The target was a GatB/YqeY domain-containing protein from Pogseptimavirus.

Target sequence: MDFQNIRTTGSVYEAIQGAIEQARYTKDKEALSVFQYLVGEVSRQRTVNTSDSAVVPLVRKVQKRLVESVEQGATPEIQLTYLNSFIDAWLPKQATAKELEAMVNKAIEHLGDKANIGSVMKLLKQTNVPFDARFASTLIKEKLA

Starting antibody Fv, numbered sequentially along each chain: VH: EVQLVESGGGLIQPGGSLRLSCVVSGFTISKYEMSWIRQAPGKGLEWVSVIGRFGIISYADSVKGRFTISRDSSQNTLYLQMNSLRAEDTAVYYCARSSPGSFAWGQGTLVTVSS VL: DIQMTQSPSPLSASVGDRVTITCQASQDVDEVLNWYQQKPGKAPKLLIHDADILEAGVPSRFSGSGSGTDFTFTISSLQPEDIATYYCQQGFIYPETFGGGTKVEIK

This is the structural model for those sequences.
Amino acid sequence: MDFQNIRTTGSVYEAIQGAIEQARYTKDKEALSVFQYLVGEVSRQRTVNTSDSAVVPLVRKVQKRLVESVEQGATPEIQLTYLNSFIDAWLPKQATAKELEAMVNKAIEHLGDKANIGSVMKLLKQTNVPFDARFASTLIKEKLA
Amino acid sequence: EVQLVESGGGLIQPGGSLRLSCVVSGFTISKYEMSWIRQAPGKGLEWVSVIGRFGIISYADSVKGRFTISRDSSQNTLYLQMNSLRAEDTAVYYCARSSPGSFAWGQGTLVTVSS
Amino acid sequence: DIQMTQSPSPLSASVGDRVTITCQASQDVDEVLNWYQQKPGKAPKLLIHDADILEAGVPSRFSGSGSGTDFTFTISSLQPEDIATYYCQQGFIYPETFGGGTKVEIK
């Protein structure tokens, strides 16, 4: 399943629908399973919202669930491969664990004695680089202890 | 407001041709999968053809080689060119936005193929 | 192609009855199954997508369940306005085939 050729219209939700159309045509059950699940999750929202501000966090939440499911042997690894390829093509890049650690170290060094969880997190958010806030909080606590 | 309006149906003799049109409003046609679905009088729904966002086109076996689906994004219009019409093609033809989670139907246009 | 078999057809019931319609796919379609309502002279209306997800504005007396090949559509308490023909459709693989329909009548 090649997601680089899906014609973008600017929204992640529309890209999910394009991936489904291609998977239906090629009869790719594994791609269908993951992308139809995403449409289902969007539809389960109390107020259905297909904007990127709603869909991007939902896709990342599904990615975390799928990582766990694959690690436990409940879901074929190919589904996670498809989802990761889609995310790489269509979602804003998130800082890796190594990149985030470097950002945290730089923020702590800049703040000196004023460094605390709140001040470091504020600097991280000002970078406009997306990151896993829970992981960042844990990392900051460890470094300041 | 999403609207789909079909036109171009009518009475035609076997072997004839018709072109159905479906003008859409409330969305940009090229951003969605679009389908033709038909219903013979007193019968069930039958999928006819689809055109996807990326130009993926598929047809029911009963219409392959005779029907052609297309769209014109500048006019926000879906088409079904129907050639070599047969009596069994007699039906109400529905235009549908058929993308998952975003379904919408027109009201249909009647095609009658009779000598 | 995936064949969709609906039963019963037709179905007669009284107002207030629980109505159950089944749909069987010839191949596994995961949960990708839609239910439509069509009233005489009208276009079909999507009620349920992905087996159990109600469309906005659809009354809660309608529900769906199932996965794989066996699916169920339920009206918990039939109302006079529910007289219609109901269709299932698999959306998993092209062509997205429909069931034969179940006409629900009031006896």

None of these binders was made or assayed, so every structure and outcome here is a computed prediction.

## Candidate 1: heavy 53

The first change was heavy Arg53 to Lys, in CDR-H2. The variant's predicted grip on the target was tighter than before.

The arginine had packed against target Glu14 and Glu21 and hydrogen-bonded to the Glu14 backbone. Lysine kept the positive charge but only one of the contacts, a hydrogen bond from its own backbone to Glu21. The pose also shifted, and heavy Phe54 came to rest against target Thr8. Since position 53 itself lost contacts, the gain probably came from this reseating. The variant became the template, the best design so far and the basis for further changes.

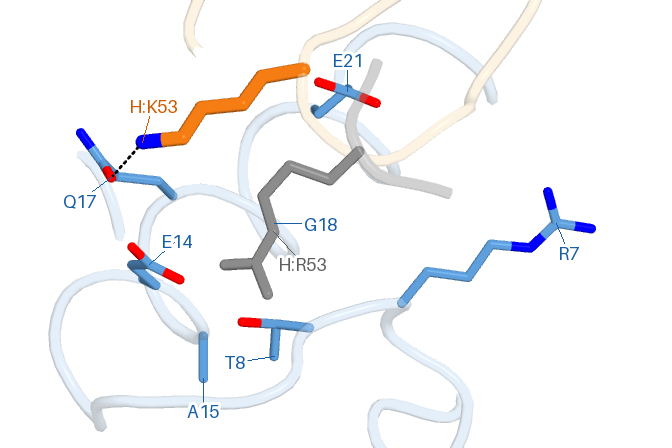
Heavy Arg53 to Lys near target Glu14 and Glu21, with the old side chain gray, the new one orange and target residues blue. Throughout, dashed lines are the polar contacts of just the one model drawn; the text goes by what most predictions agree on, which may be fewer bonds.

## Candidate 2: heavy 55, 57 and 58

This candidate combined heavy Gly55 to Asp, Ile57 to Gly and Ser58 to Pro, all in CDR-H2. In the model, it appeared far worse at binding the target.

In the template, the Gly55 backbone hydrogen-bonded to target Glu21, while Ile57 grazed target Tyr25 and Ser58 lay against it. The variant could not be placed reliably, so there were no new contacts to inspect. Aspartate might have repelled Glu21, and the glycine and proline might have reshaped the loop, but these effects could not be separated.

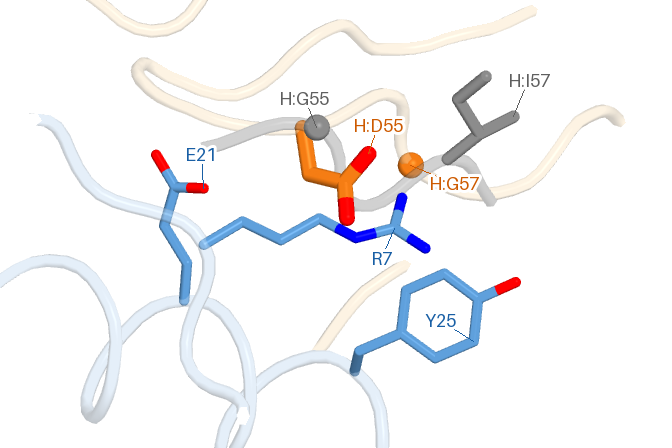
Heavy Gly55 to Asp and Ile57 to Gly, with target Arg7, Glu21 and Tyr25.

## Candidate 3: heavy 52

With heavy Gly52 to Arg in place in CDR-H2, the target was predicted to be engaged far less well than by the template.

Gly52 only brushed target Glu21. A positive side chain near that carboxylate might have seemed attractive, yet no convincing complex emerged. Most likely the loop sat too close to the target helix to accommodate one.

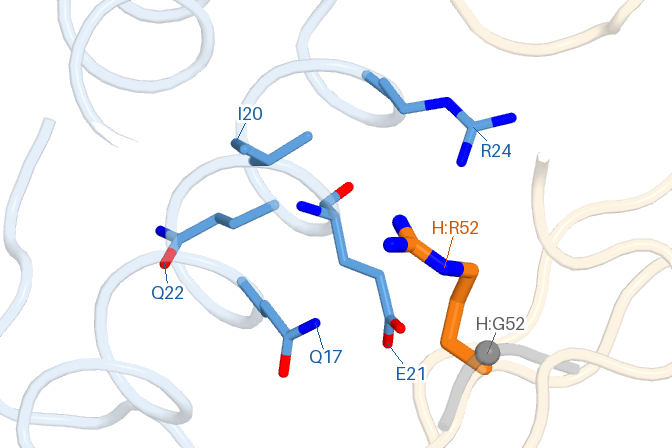
Heavy Gly52 to Arg, overlaid on the template's pose, with target Gln17, Glu21 and Arg24.

## Candidate 4: heavy 52

With heavy Gly52 to Pro installed instead, the antibody was expected to be a far inferior binder.

Again the binding mode became uncertain. Proline is compact and uncharged, but it restricts the backbone and lacks an amide hydrogen. Taken with the arginine, this suggested that the loop needed glycine's tiny size, its conformational freedom, or both, to approach target Glu21.

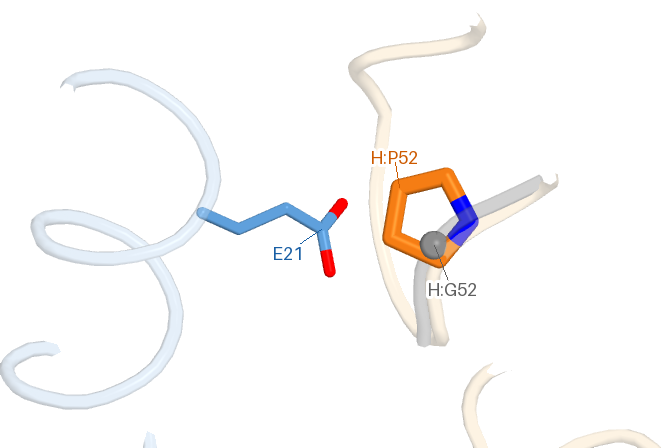
Heavy Gly52 to Pro, overlaid on the template's pose, beside target Glu21.

## Candidate 5: heavy 54 and 58

The binder with heavy Phe54 to Val and Ser58 to Pro was predicted to underperform the template by a wide margin.

Phe54 had lain across target Thr8 and the helix face formed by Glu14, Gln17, Gly18 and Glu21, with its backbone hydrogen-bonded to Glu21. A glycine leaves a shallow hollow on a helix that suits a flat ring, and valine was probably too short to cover it. However, the variant had no dependable pose, and proline at 58, next to target Tyr25, could also have been responsible.

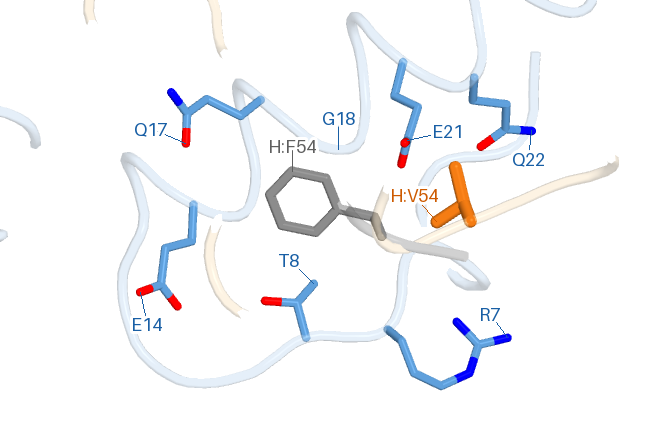
Heavy Phe54 to Val, with target Thr8, Glu14, Gln17, Gly18 and Glu21.

## Candidate 6: light 32

Next came light Val32 to Ile, in CDR-L1. This variant's computed grip was about as tight as the template's.

Val32 had touched target Gln36 in the starting design but made no consistent contact in the template, and neither did isoleucine. One extra carbon apparently did not bridge the gap. The template kept its valine.

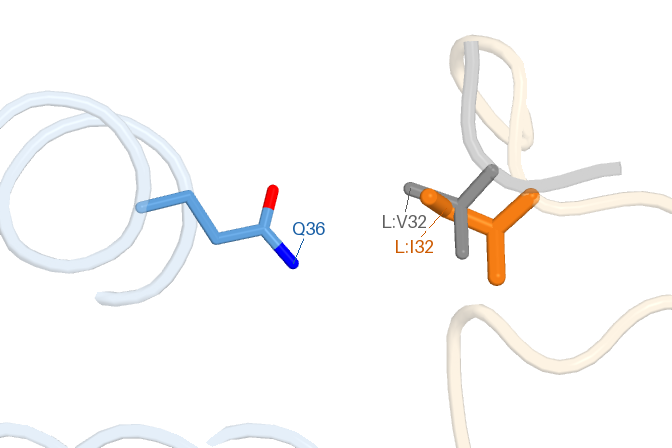
Light Val32 to Ile, with target Gln36.

## Candidate 7: heavy 54, 56 and 58

Three CDR-H2 changes came together: heavy Phe54 to Trp, Ile56 to Val and Ser58 to Asp. In the model, they left the antibody worse at binding.

Tryptophan covered the same helix face as phenylalanine but missed target Thr8. Valine retained isoleucine's packing on target Glu21 and Tyr25 but no longer reached Gln22. Both backbone hydrogen bonds to Glu21 survived, and aspartate lay against Tyr25 as serine had. Slightly poorer packing was a plausible cause, though no single change could be blamed, and none was kept.

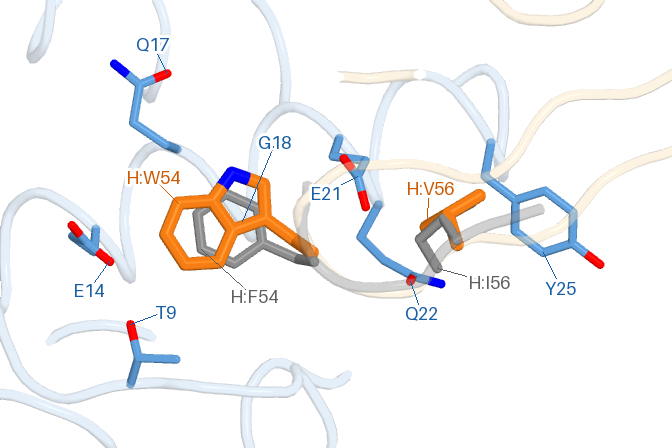
Heavy Phe54 to Trp and Ile56 to Val, with target Glu14, Gly18, Glu21, Gln22 and Tyr25.

## Candidate 8: heavy 52 and 55

With heavy Gly52 to Leu and Gly55 to Ile in place, predicted engagement of the target was much poorer than the template's.

Both glycines lay by target Glu21, and Gly55 bonded to it through the backbone. With branched hydrophobic side chains there, the model settled on no clear arrangement. Crowding seemed likely, but since replacing Gly52 alone had already been so costly, this said little about position 55.

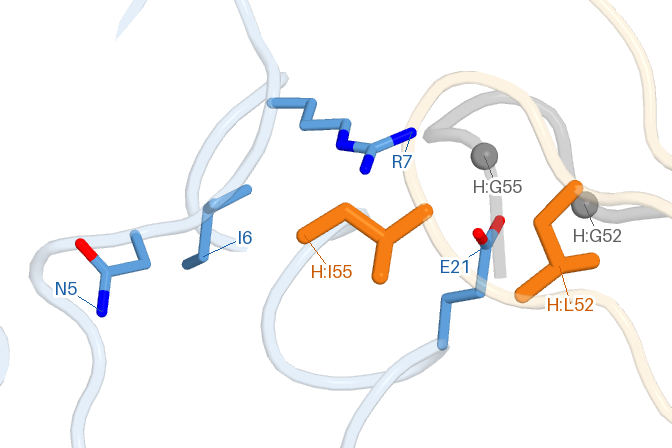
Heavy Gly52 to Leu and Gly55 to Ile, overlaid on the template's pose, with target Ile6, Arg7 and Glu21.

## Candidate 9: heavy 52 and 54

With heavy Gly52 to Lys and Phe54 to His installed, the antibody was predicted to be a much inferior binder.

No trustworthy pose was found. Histidine offered a smaller, more polar ring for the surface around target Gly18, which may have suited it less well. Lysine at 52 could have sufficed to explain the result, however, in line with the other replacements of that glycine.

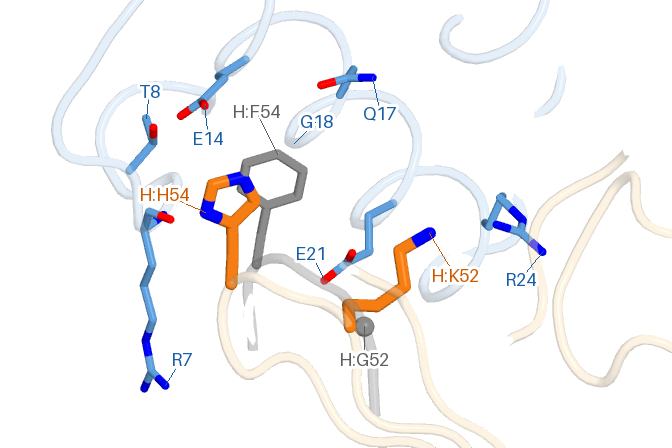
Heavy Gly52 to Lys and Phe54 to His, overlaid on the template's pose, with target Gln17, Gly18, Glu21 and Arg24.

## Candidate 10: heavy 58 and light 92

The binder with heavy Ser58 to Asp and light Phe92 to Tyr, the latter in CDR-L3, was predicted to outbind the template.

Asp58 packed on target Tyr25 and Tyr92 on target Lys29 and Leu32, just as their predecessors had, so the contacts did not explain the gain. Tyrosine preserved the ring while adding a hydroxyl, reasonable chemistry beside a lysine. Asp58 had also appeared in the weaker candidate 7, and neither change was tried alone, so the credit stayed with the pair. Both entered the template.

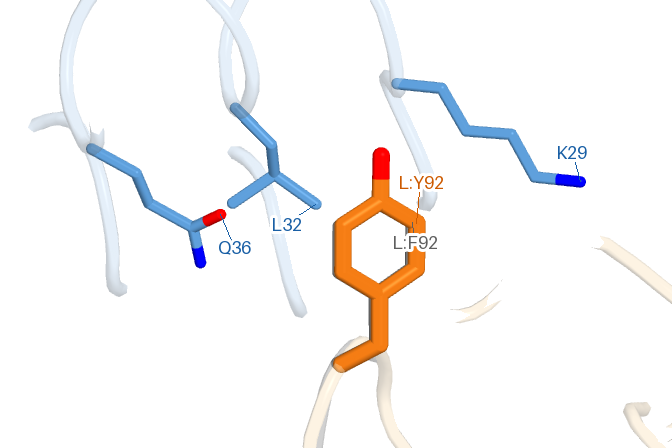
Light Phe92 to Tyr, with target Lys29, Leu32 and Gln36.

## Candidate 11: heavy 54 and 56

This variant carried heavy Phe54 to Gln and Ile56 to Leu. Its modelled grip was far looser than the template's.

Phe54 still covered the target helix from Glu14 to Glu21, though no longer Thr8, and Ile56 continued the patch over Glu21, Gln22 and Tyr25. The variant could not be positioned with any certainty. Glutamine exchanged a broad ring for a flexible polar chain, and leucine moved the side-chain branch outward. Either might have spoiled the fit.

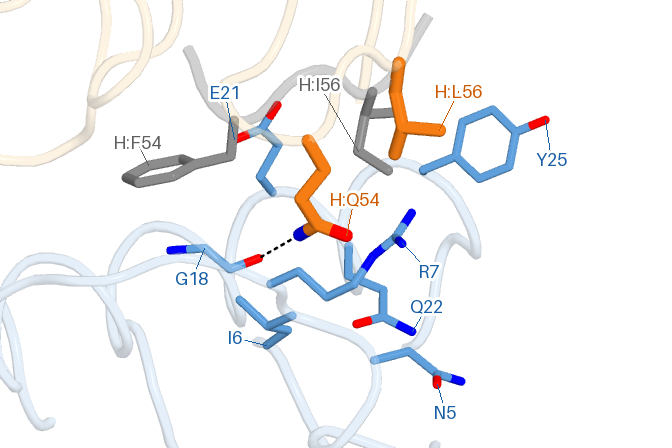
Heavy Phe54 to Gln and Ile56 to Leu, with target Gly18, Glu21, Gln22 and Tyr25.

## Candidate 12: heavy 54 and 56

In the model, heavy Phe54 to Asn together with Ile56 to Arg left the antibody far worse at binding.

Both hydrophobic side chains on that stretch of target helix had become polar, and again there was no well-defined complex. Any attraction between arginine and target Glu21 evidently did not compensate. This suggested that the patch, despite its glutamates and glutamines, favored nonpolar packing.

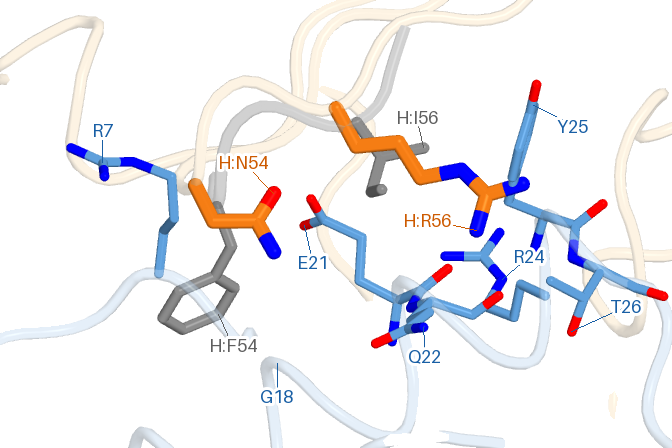
Heavy Phe54 to Asn and Ile56 to Arg, overlaid on the template's pose, with target Gly18, Glu21, Gln22 and Tyr25.

## Candidate 13: heavy 56, light 28 and 94

Here the changes were heavy Ile56 to Met, light Asp28 to Gly in CDR-L1 and light Tyr94 to Leu in CDR-L3. With these in place, the target was predicted to be engaged far more weakly than by the template.

Met56 preserved isoleucine's contacts, and light position 28 only skimmed target Lys29 before and after. The conspicuous loss was at 94. Tyrosine had packed on target Arg24 and Tyr25, while its backbone hydrogen-bonded to the Arg24 backbone and to Lys27. Leucine kept only the Tyr25 packing.

Target Tyr25 gained hydrogen bonds with heavy Glu33 and the heavy Gly52 backbone, and packed against heavy Val50, but this did not offset the loss. Removing Tyr94 was the likeliest cause, although it was not isolated.

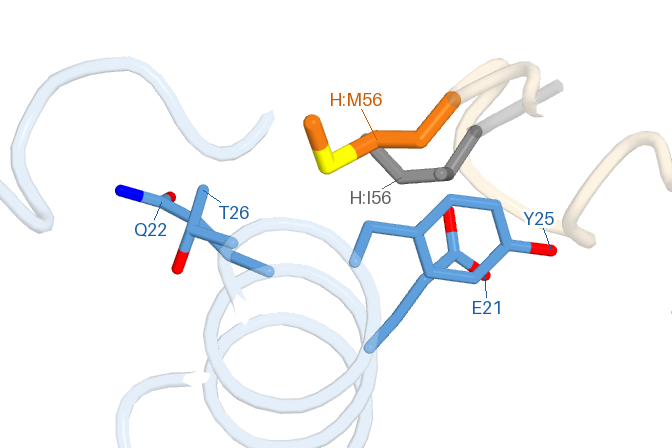
Heavy Ile56 to Met, with target Glu21, Gln22 and Tyr25.

## Candidate 14: light 30, 32 and 91

This candidate joined light Asp30 to His and Val32 to Tyr, in CDR-L1, with light Gly91 to Ser, in CDR-L3. With all three installed, the antibody was expected to be a superior binder.

Tyr32 packed on target Gln36, spanning a gap that valine and isoleucine had left open. Ser91 kept glycine's backbone hydrogen bond to target Arg24. Asp30 had only grazed Gln36, and histidine made no lasting contact. The tyrosine's reach was the most visible explanation, but the changes were assessed only together, and all were carried forward.

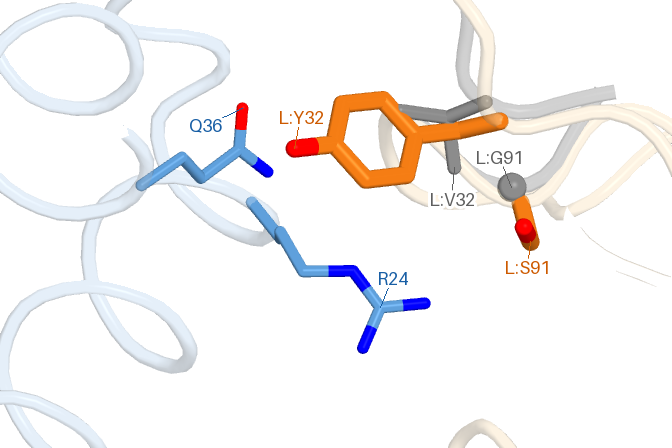
Light Val32 to Tyr and Gly91 to Ser, with target Arg24 and Gln36.

## The resulting design

Candidate 14 was the best overall, carrying heavy Lys53 and Asp58 and light His30, Tyr32, Ser91 and Tyr92. It was predicted to bind far better than the starting antibody, with moderate confidence in the modelled interface.

Final sequence: VH: EVQLVESGGGLIQPGGSLRLSCVVSGFTISKYEMSWIRQAPGKGLEWVSVIGKFGIIDYADSVKGRFTISRDSSQNTLYLQMNSLRAEDTAVYYCARSSPGSFAWGQGTLVTVSS VL: DIQMTQSPSPLSASVGDRVTITCQASQDVHEYLNWYQQKPGKAPKLLIHDADILEAGVPSRFSGSGSGTDFTFTISSLQPEDIATYYCQQSYIYPETFGGGTKVEIK

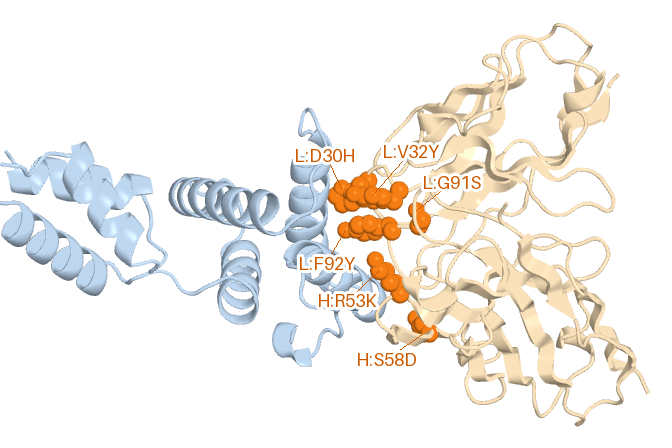
The final complex, with the target pale blue, the binder pale orange and side chains that differ from the start as orange spheres.

## What the target wanted

The predictions favored an interface centered on target Glu21, Arg24 and Tyr25. Glu21 was held by backbone hydrogen bonds from heavy residues 53 to 56, so loop shape seemed to matter more than added positive charge. That meant glycine at 52 and probably 55, lysine over arginine at 53, and hydrophobic packing from Phe54 over target Gly18 and from Ile56 toward target Gln22 and Tyr25.

Target Arg24 was met by salt bridges from heavy Glu33 and light Glu96, neither of which was varied, and by the light 91 and 94 backbones. Farther along, the favored design used light-chain aromatics: Tyr94 on target Arg24 and Tyr25, Tyr92 on Lys29 and Leu32, and Tyr32 on Gln36. Light Ile93 packed on target Lys27, and light Gln27 hydrogen-bonded to target Lys29.

The predictions argued most clearly against replacing heavy Gly52. On evidence from combined changes only, they also disfavored small or polar residues at heavy 54, side chains at heavy 55, proline at heavy 58 and loss of the ring at light 94.